# What Does HigA Want from a Binder?

The target is the killer suppression protein HigA from Acetobacteraceae; the sequence shown may be one domain of it.

Target sequence: MEIAFRSKALRAVCLSGEDMDEQYGAEGAAALRGRLADMRAAECLGDVPLVTLLPSAADTAEASIEIGEGLRLVVKANHKRPPTLRDGNIDWPGVHRILIQRVESSDA

Starting binder, the first parent: MSLREELAAALAEYARLARRGREELARMENVPGRPPPDAPDDPDTYYLPEEVERLWREQGRVRRRILELRRALA

The predicted pose of the binder on its target:
């Protein structure tokens, strides 16, 4: 599926192996690269292997994806009209365009 | 080719793609990406160049194959 970024800085870090290693550590960066590659190869979020996706209670337009290594991705659905359930909530497994808002660390 | 040999080949392929990807990604850092036709009109959305998208997709296919081979050998 398609992956986009909220800022030039976030895109630049994700495109640079050195910057990603510096910002997240070698293990965190490897986990992030692997998860981004898994997402890029899948047709939609429901097809990503071993994904743990948690819709945000504070912002229903956001969800977080566990990366491991103390990191998570905060994402939005990057659709003009995202796939929706009958209750109006986003059908996250059906999302096939992702906007990465930020990478969060639980211990930094 | 045996499943173990296929797994070894897939791991080696992923290692090659990872090394090559770091070099190519650095070269593409300032190359703009193209928004898809049905993307929201949002100027604060930054897309990947096509070559980076292709490389990430290839890496993900190899990672998925590694997962499948490890399950088959378990």
């Amino acid at each position: 599926m398609e992956i986009a970024f909220r800022s030039k800085a976030l895109r630049a870090v994700c495109l640079s192996g050195e910057d990603m290693d510096e910002q997240y550590g070698a293990e965190g960066a490897a986990a992030l690269r692997g998860r981004l590659a898994d997402m890029r190869a899948a047709e939609c979020l429901g097809d990503v292997p071993l994904v743990t996706l948690l819709p945000s209670a504070a912002d229903t337009a956001e969800a977080s994806i566990e990366i491991g290594e103390g990191l998570r991705l905060v994402v939005k659905a990057n659709h003009k009209r995202p796939p929706t359930l009958r209750d109006g909530n986003i059908d996250w497994p059906g999302v096939h365009r992702i906007l990465i808002q930020r990478v969060e660390s639980s211990d930094a | 080719m045996s499943l173990r040999e296929e797994l070894a080949a897939a791991l080696a392929e992923y290692a090659r793609l990872a090394r090559r990807g770091r070099e190519e990604l650095a070269r593409m850092e300032n190359v703009p990406g193209r928004p898809p036709p049905d993307a929201p009109d949002d100027p604060d959305t930054y897309y990947l160049p096509e070559e980076v998208e292709r490389l990430w997709r290839e890496q993900g296919r190899v990672r998925r194959r590694i997962l499948e081979l490890r399950r088959a050998l378990a």

Every structure and every binding effect described here is a computer prediction; none has been measured in a laboratory.

## Round 1: Y47L

True or false: Y47L makes the minibinder a weaker binder of HigA.

True, it is predicted to become weaker, so the parent stays. Y47 lies in the binder's long loop, where it packs against target residues E2 and A4, hydrogen-bonds to N78, and uses its backbone to hydrogen-bond to R11. With L47 the model settles on no reliable placement, so new contacts can't be read. Leucine is nonpolar and cannot replace the side chain's hydrogen bond, which may be part of the loss.

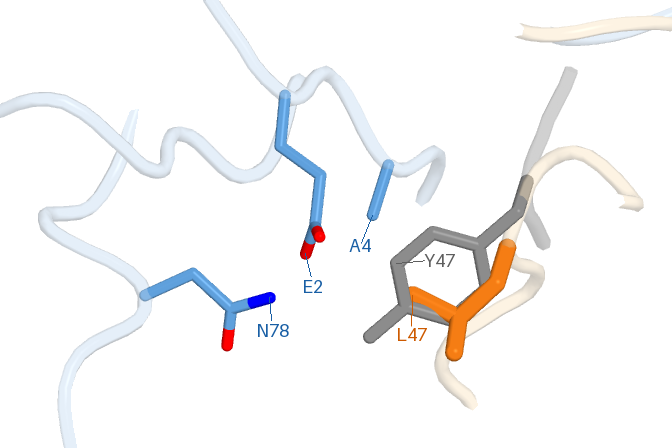
Close-up of Y47L with target residues E2, A4 and N78; the old side chain is gray, the new one orange and the target blue. Dashes in these pictures mark polar contacts in a single prediction; the text follows the consensus of the predictions, so the two can differ.

## Round 2: L25Q and L48N

Does the pair L25Q and L48N leave binding intact?

No, it is predicted to impair binding severely, and the parent is kept. L25, on the binder's first helix, packs on target L15; L48, in the loop, packs on F5 and L15. The model gives no dependable pose for either replacement. Both mutations put a polar side chain where a greasy one met a greasy patch, a likely mismatch, though the pair can't show which one matters more.

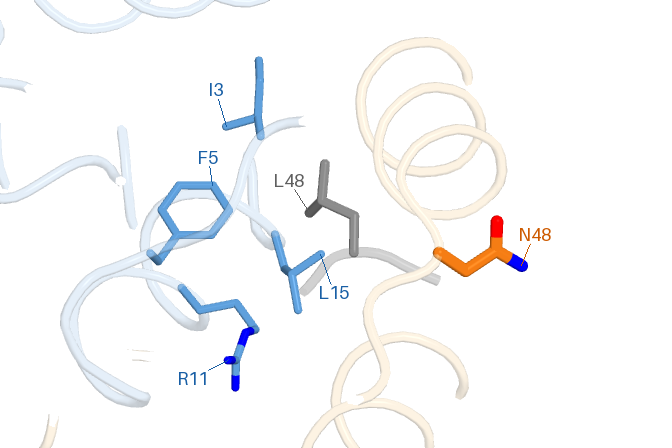
Close-up of L48N with target residues I3, F5, R11 and L15.

## Round 3: Y47A

How would Y47A change the interaction with the target?

It would weaken it greatly, by prediction, and the parent is unchanged. This is the loop tyrosine from round 1, with its packing on target E2 and A4 and its hydrogen bond to N78. Again the variant's placement is too uncertain to list contacts. Alanine has neither the ring nor the hydroxyl, so it probably gives up both kinds of contact. It fares worse against the parent than leucine did.

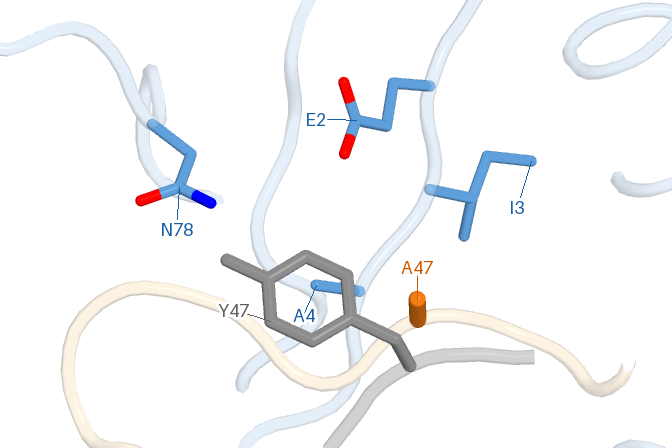
Close-up of Y47A with target residues E2, I3, A4 and N78.

## Round 4: L25Y and P32L

Tighter or looser binding after L25Y and P32L together?

Neither, really: predicted binding is about the same, and the parent stays. On the first helix, Y25 keeps the packing on target L15 and adds R11 and A12. In the loop, residue 32 grazes R11 both before and after. Elsewhere, the binder's N30 gains a hydrogen bond to K8 while its R57 stops packing on R40. The larger ring seems to be tolerated at position 25, but its extra contacts bring no clear predicted gain.

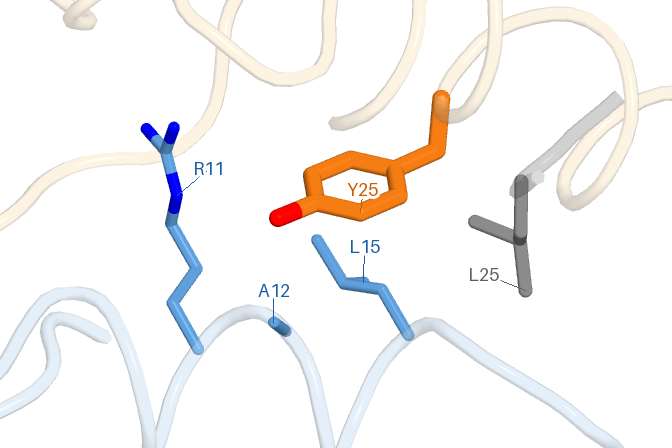
Close-up of L25Y with target residues R11, A12 and L15.

## Round 5: Y46L and L48P

True or false: Y46L and L48P together would cost the binder some of its binding to the target.

True; a large loss is predicted, and the parent holds. Both residues sit in the loop. Y46 pairs backbone to backbone with target F5 and packs on F5, R6, S7 and K8, while L48 packs on F5 and L15. Neither new residue gets a trustworthy pose. Proline is smaller than leucine and restricts the backbone, so it may disturb this stretch, but the round doesn't separate the two mutations.

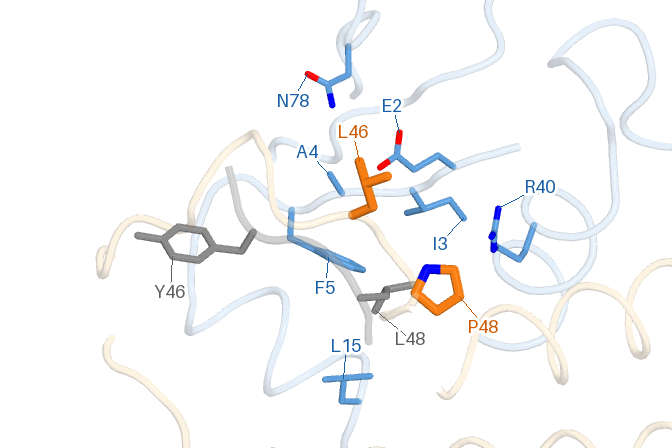
Close-up of Y46L and L48P, laid onto the earlier design's pose, with target residues E2, I3, A4, F5, L15, R40 and N78.

## Round 6: L48F and E53Q

True or false: L48F and E53Q together make the binder a weaker binder of HigA.

True, it is predicted to become weaker, and the parent remains. F48 still packs on target F5 and L15 and also reaches R11. On the second helix, E53 forms a salt bridge with R40 but sits near the like-charged E2; Q53 only grazes E2. The binder's E29 also loses its backbone hydrogen bond to R11. These contacts don't reveal which mutation is responsible.

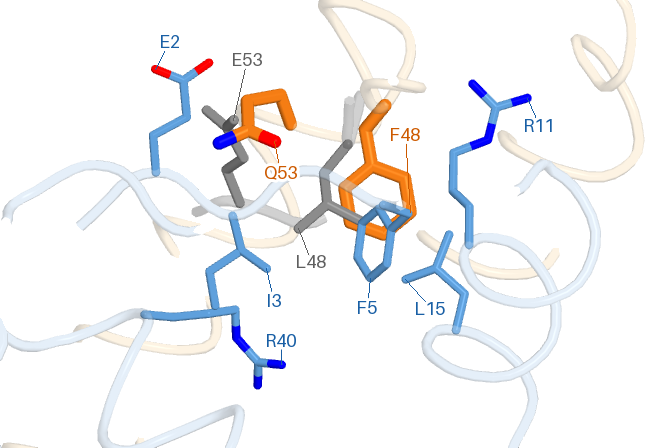
Close-up of L48F and E53Q with target residues E2, I3, F5, R11, L15 and R40.

## Round 7: E53L

Does E53L leave binding intact?

Yes, and it is predicted to improve it by a large margin, so L53 is carried forward in a new parent. The old glutamate's salt bridge to target R40 disappears, and L53 packs on E2 instead. Elsewhere, the binder's Y14 gains a hydrogen bond to R40 and N30 one to K8, while W56 loses its packing on F5 and L36. Removing a negative charge from beside the negative E2 may well help, and may outweigh the lost salt bridge.

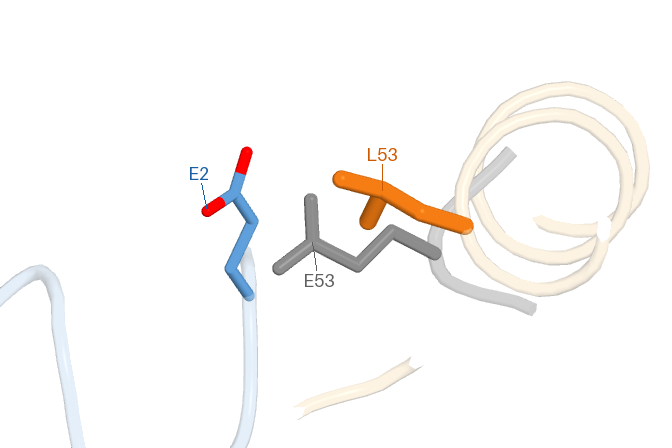
Close-up of E53L, with the old binder laid onto the new pose, and target residue E2.

## Round 8: V31W and W56Y

How would V31W and W56Y together change the interaction with the target?

They would weaken it greatly, according to the prediction, and the parent with L53 stays. The loop residue at 31 keeps its backbone hydrogen bond to target R11. On the second helix, W56 packs on I3 and R40 and hydrogen-bonds to the backbone of M1; Y56 packs on L15 and R40. The binder's R57 also loses a salt bridge with E2. Tyrosine's smaller ring may cover less of this surface, but the bulky W31 could equally be at fault.

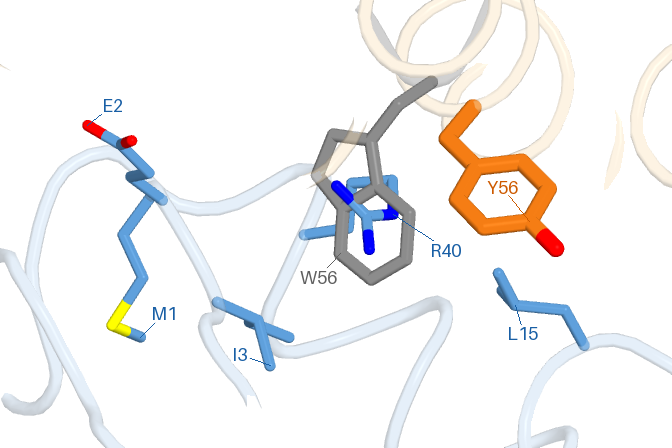
Close-up of W56Y with target residues M1, E2, I3, L15 and R40.

## Round 9: P49K

Tighter or looser binding after P49K?

Looser, by a wide margin in the prediction, and the parent is kept. P49 ends the loop just before the second helix and merely grazes target R11. K49 has no reliable pose. So light a contact can't account for so large a drop, but lysine does bring a positive charge near the positively charged R11, which is a plausible handicap.

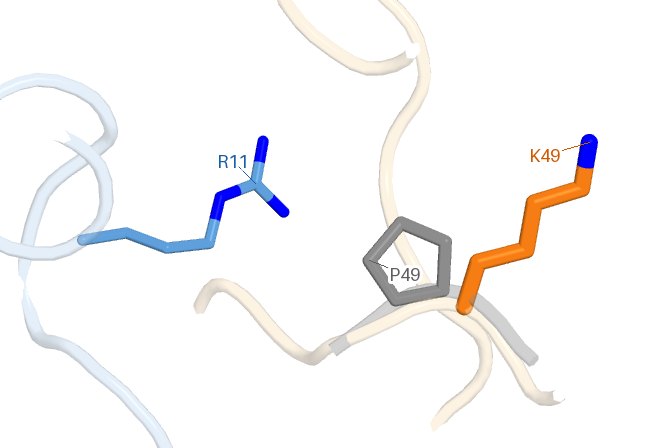
Close-up of P49K with target residue R11.

## Round 10: L25S and R57A

True or false: L25S and R57A together would cost the binder some of its binding to the target.

False; it is predicted to gain binding, and both mutations join the parent. On the first helix, S25 keeps only the packing on target L15, where L25 also touched R11 and A12. On the second, A57 gives up R57's salt bridge with E2. Meanwhile the binder's A26 gains a backbone-to-backbone hydrogen bond with L15. Mostly contacts are lost, so they don't explain the gain, and it can't be assigned to either mutation.

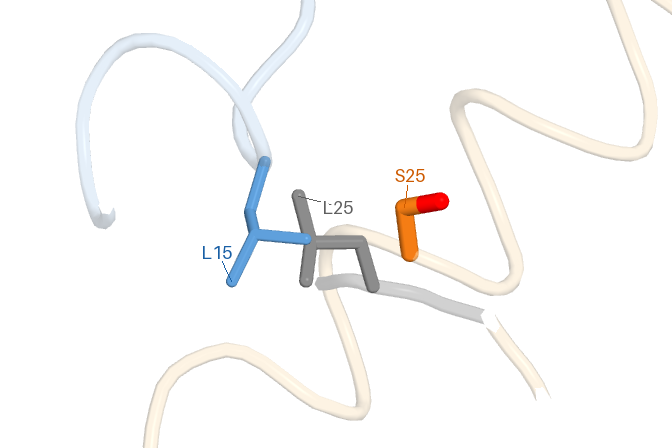
Close-up of L25S, with the old binder laid onto the new pose, and target residue L15.

## Round 11: W56M

True or false: W56M makes the binder a weaker binder of HigA.

False; its predicted binding barely shifts, and the parent keeps W56. In this parent, the second-helix tryptophan packs on target I3, F5, L36 and R40. M56 holds on to L36 and R40 only. Methionine is also large and nonpolar, which may be why the exchange is tolerated.

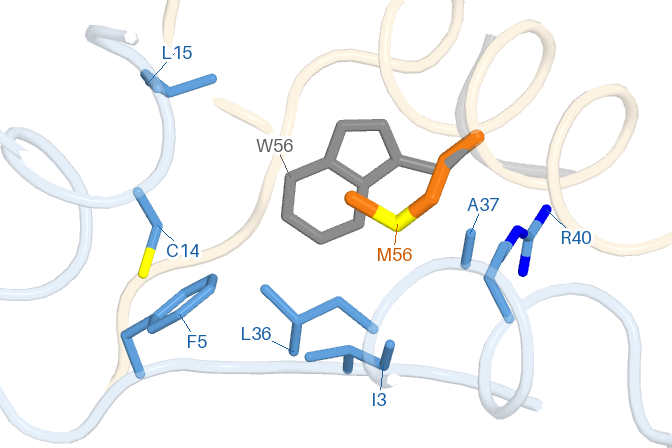
Close-up of W56M with target residues I3, F5, C14, L15, L36, A37 and R40.

## Round 12: E29I

Does E29I leave binding intact?

Yes, and it is predicted to improve it, so I29 enters the parent. E29, at the start of the loop, packs on target A12 and lies near the like-charged D19. I29 keeps the backbone hydrogen bond to R11 and the packing on A12, and adds L15 and S16. The binder's R22 also gains a salt bridge with D21. Trading a charge near D19 for a greasy side chain that can cover L15 probably suits this spot.

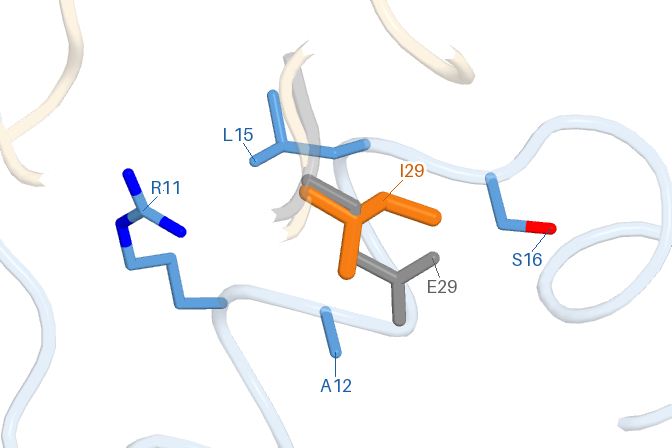
Close-up of E29I with target residues R11, A12, L15 and S16.

## Round 13: T45I

How would T45I change the interaction with the target?

It likely wouldn't change it; the prediction is about level, and the parent stays. T45, in the loop, only skims target A4, F5, R6, N78 and L99. I45 packs on L99, a match of nonpolar side chains, but the binder's I29 stops packing on S16 and its P40 on K80. The small gain and losses may offset each other.

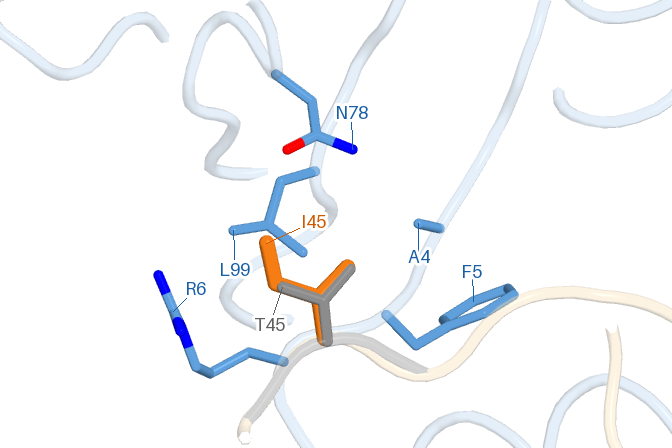
Close-up of T45I with target residues A4, F5, R6, N78 and L99.

## Round 14: L53M

Tighter or looser binding after L53M?

Neither, really: the predicted change is negligible, and the parent keeps L53. On the second helix, both residues pack on target R40 and hydrogen-bond to it through their backbone. Leucine and methionine are similar in size and both nonpolar, so a near tie is unsurprising.

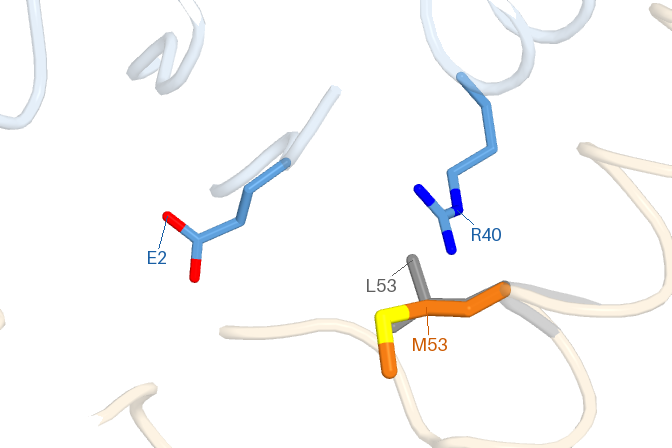
Close-up of L53M with target residues E2 and R40.

## Round 15: R63T

True or false: R63T would cost the binder some of its binding to the target.

True, and the predicted loss is large; the parent stands. R63, on the second helix, forms a salt bridge with target D38, and its side chain hydrogen-bonds to the backbone of G34. T63 only brushes G34. Threonine is short and uncharged, so it cannot replace that salt bridge, a likely reason for the drop.

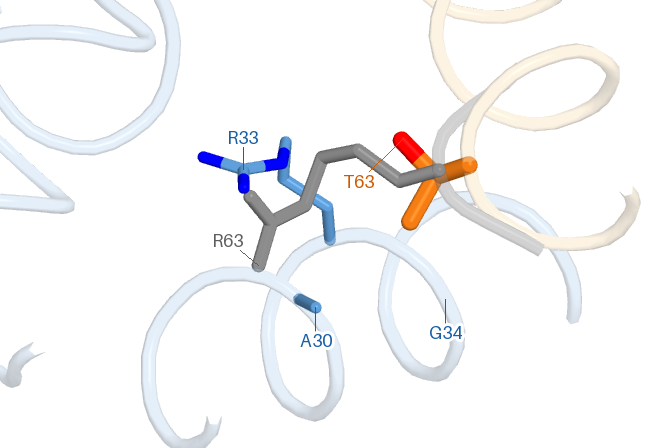
Close-up of R63T, with the old binder laid onto the new pose, and target residues A30, R33 and G34.

## Round 16: Y46V

True or false: Y46V makes the binder a weaker binder of HigA.

False; its predicted binding hardly moves, and the parent keeps Y46. V46 retains the loop's backbone pairing with target F5 and still packs on F5, S7 and K8, swapping R6 for R11. Since the backbone pairing doesn't depend on the ring, its survival may be why the smaller side chain is tolerated.

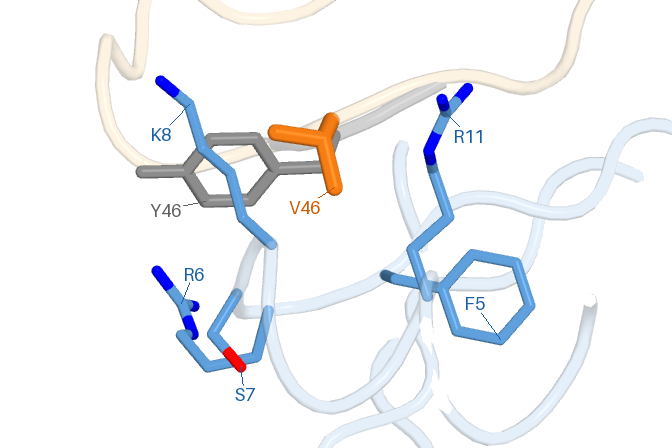
Close-up of Y46V with target residues F5, R6, S7, K8 and R11.

## Round 17: L48Y

Does L48Y leave binding intact?

No, it is predicted to impair binding badly, and the parent is retained. Y48 packs on the same target residues as L48, F5 and L15, so its own contacts don't explain the result. Elsewhere, the binder's R22 loses its salt bridge with D21 and W56 its packing on F5. Tyrosine is bulkier and more polar than leucine, and may fit this greasy spot less well.

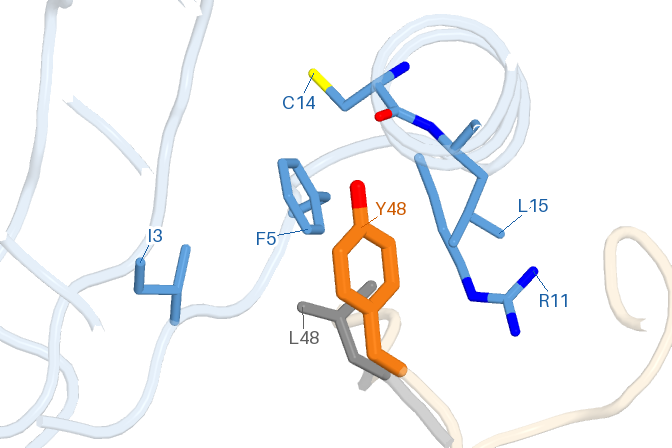
Close-up of L48Y with target residues I3, F5, R11, C14 and L15.

## The final design

The best design overall is the parent left standing after round 17. It carries E53L, L25S, R57A and E29I, and is predicted to bind far better than the starting binder.

Final binder: MSLREELAAALAEYARLARRGREESARMINVPGRPPPDAPDDPDTYYLPEEVLRLWAEQGRVRRRILELRRALA

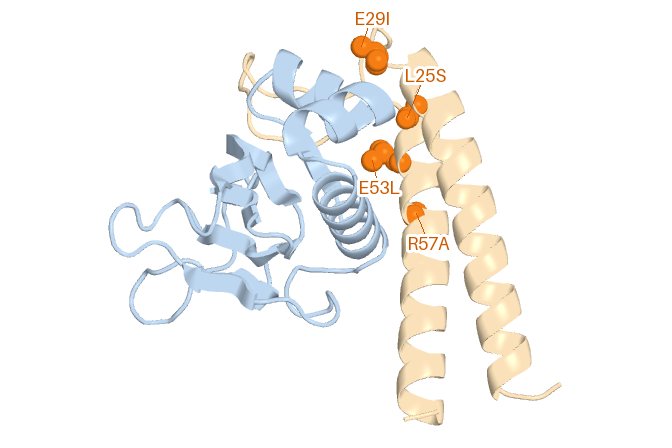
The whole final complex, with the target pale blue, the binder pale orange and the side chains that differ from the start shown as orange spheres.

## What this target wants from a binder

The predictions favor a loop that keeps Y47, whose ring and hydrogen bond serve target E2, A4 and N78; leucine and alanine both do worse there. Position 48 favors leucine against F5 and L15: tyrosine alone is costly, and the asparagine, proline and phenylalanine variants also lose, though each came with a second mutation. Position 46 is more forgiving, since valine holds level while the backbone pairing with F5 remains.

On the second helix, R63 should stay to meet D38 and G34. Position 53, near E2 and R40, favors a nonpolar side chain, with leucine and methionine about equal and glutamate much poorer. Position 56 accepts tryptophan or methionine; the tyrosine result is clouded by its partner.

At position 29, isoleucine beats glutamate, which sits near D19. Position 25 tolerates several side chains, but serine's benefit is tied to R57A and remains unproven on its own.

What to avoid, then, is negative charge beside E2 or D19, lysine at position 49 near R11, and the loss of R63's charge.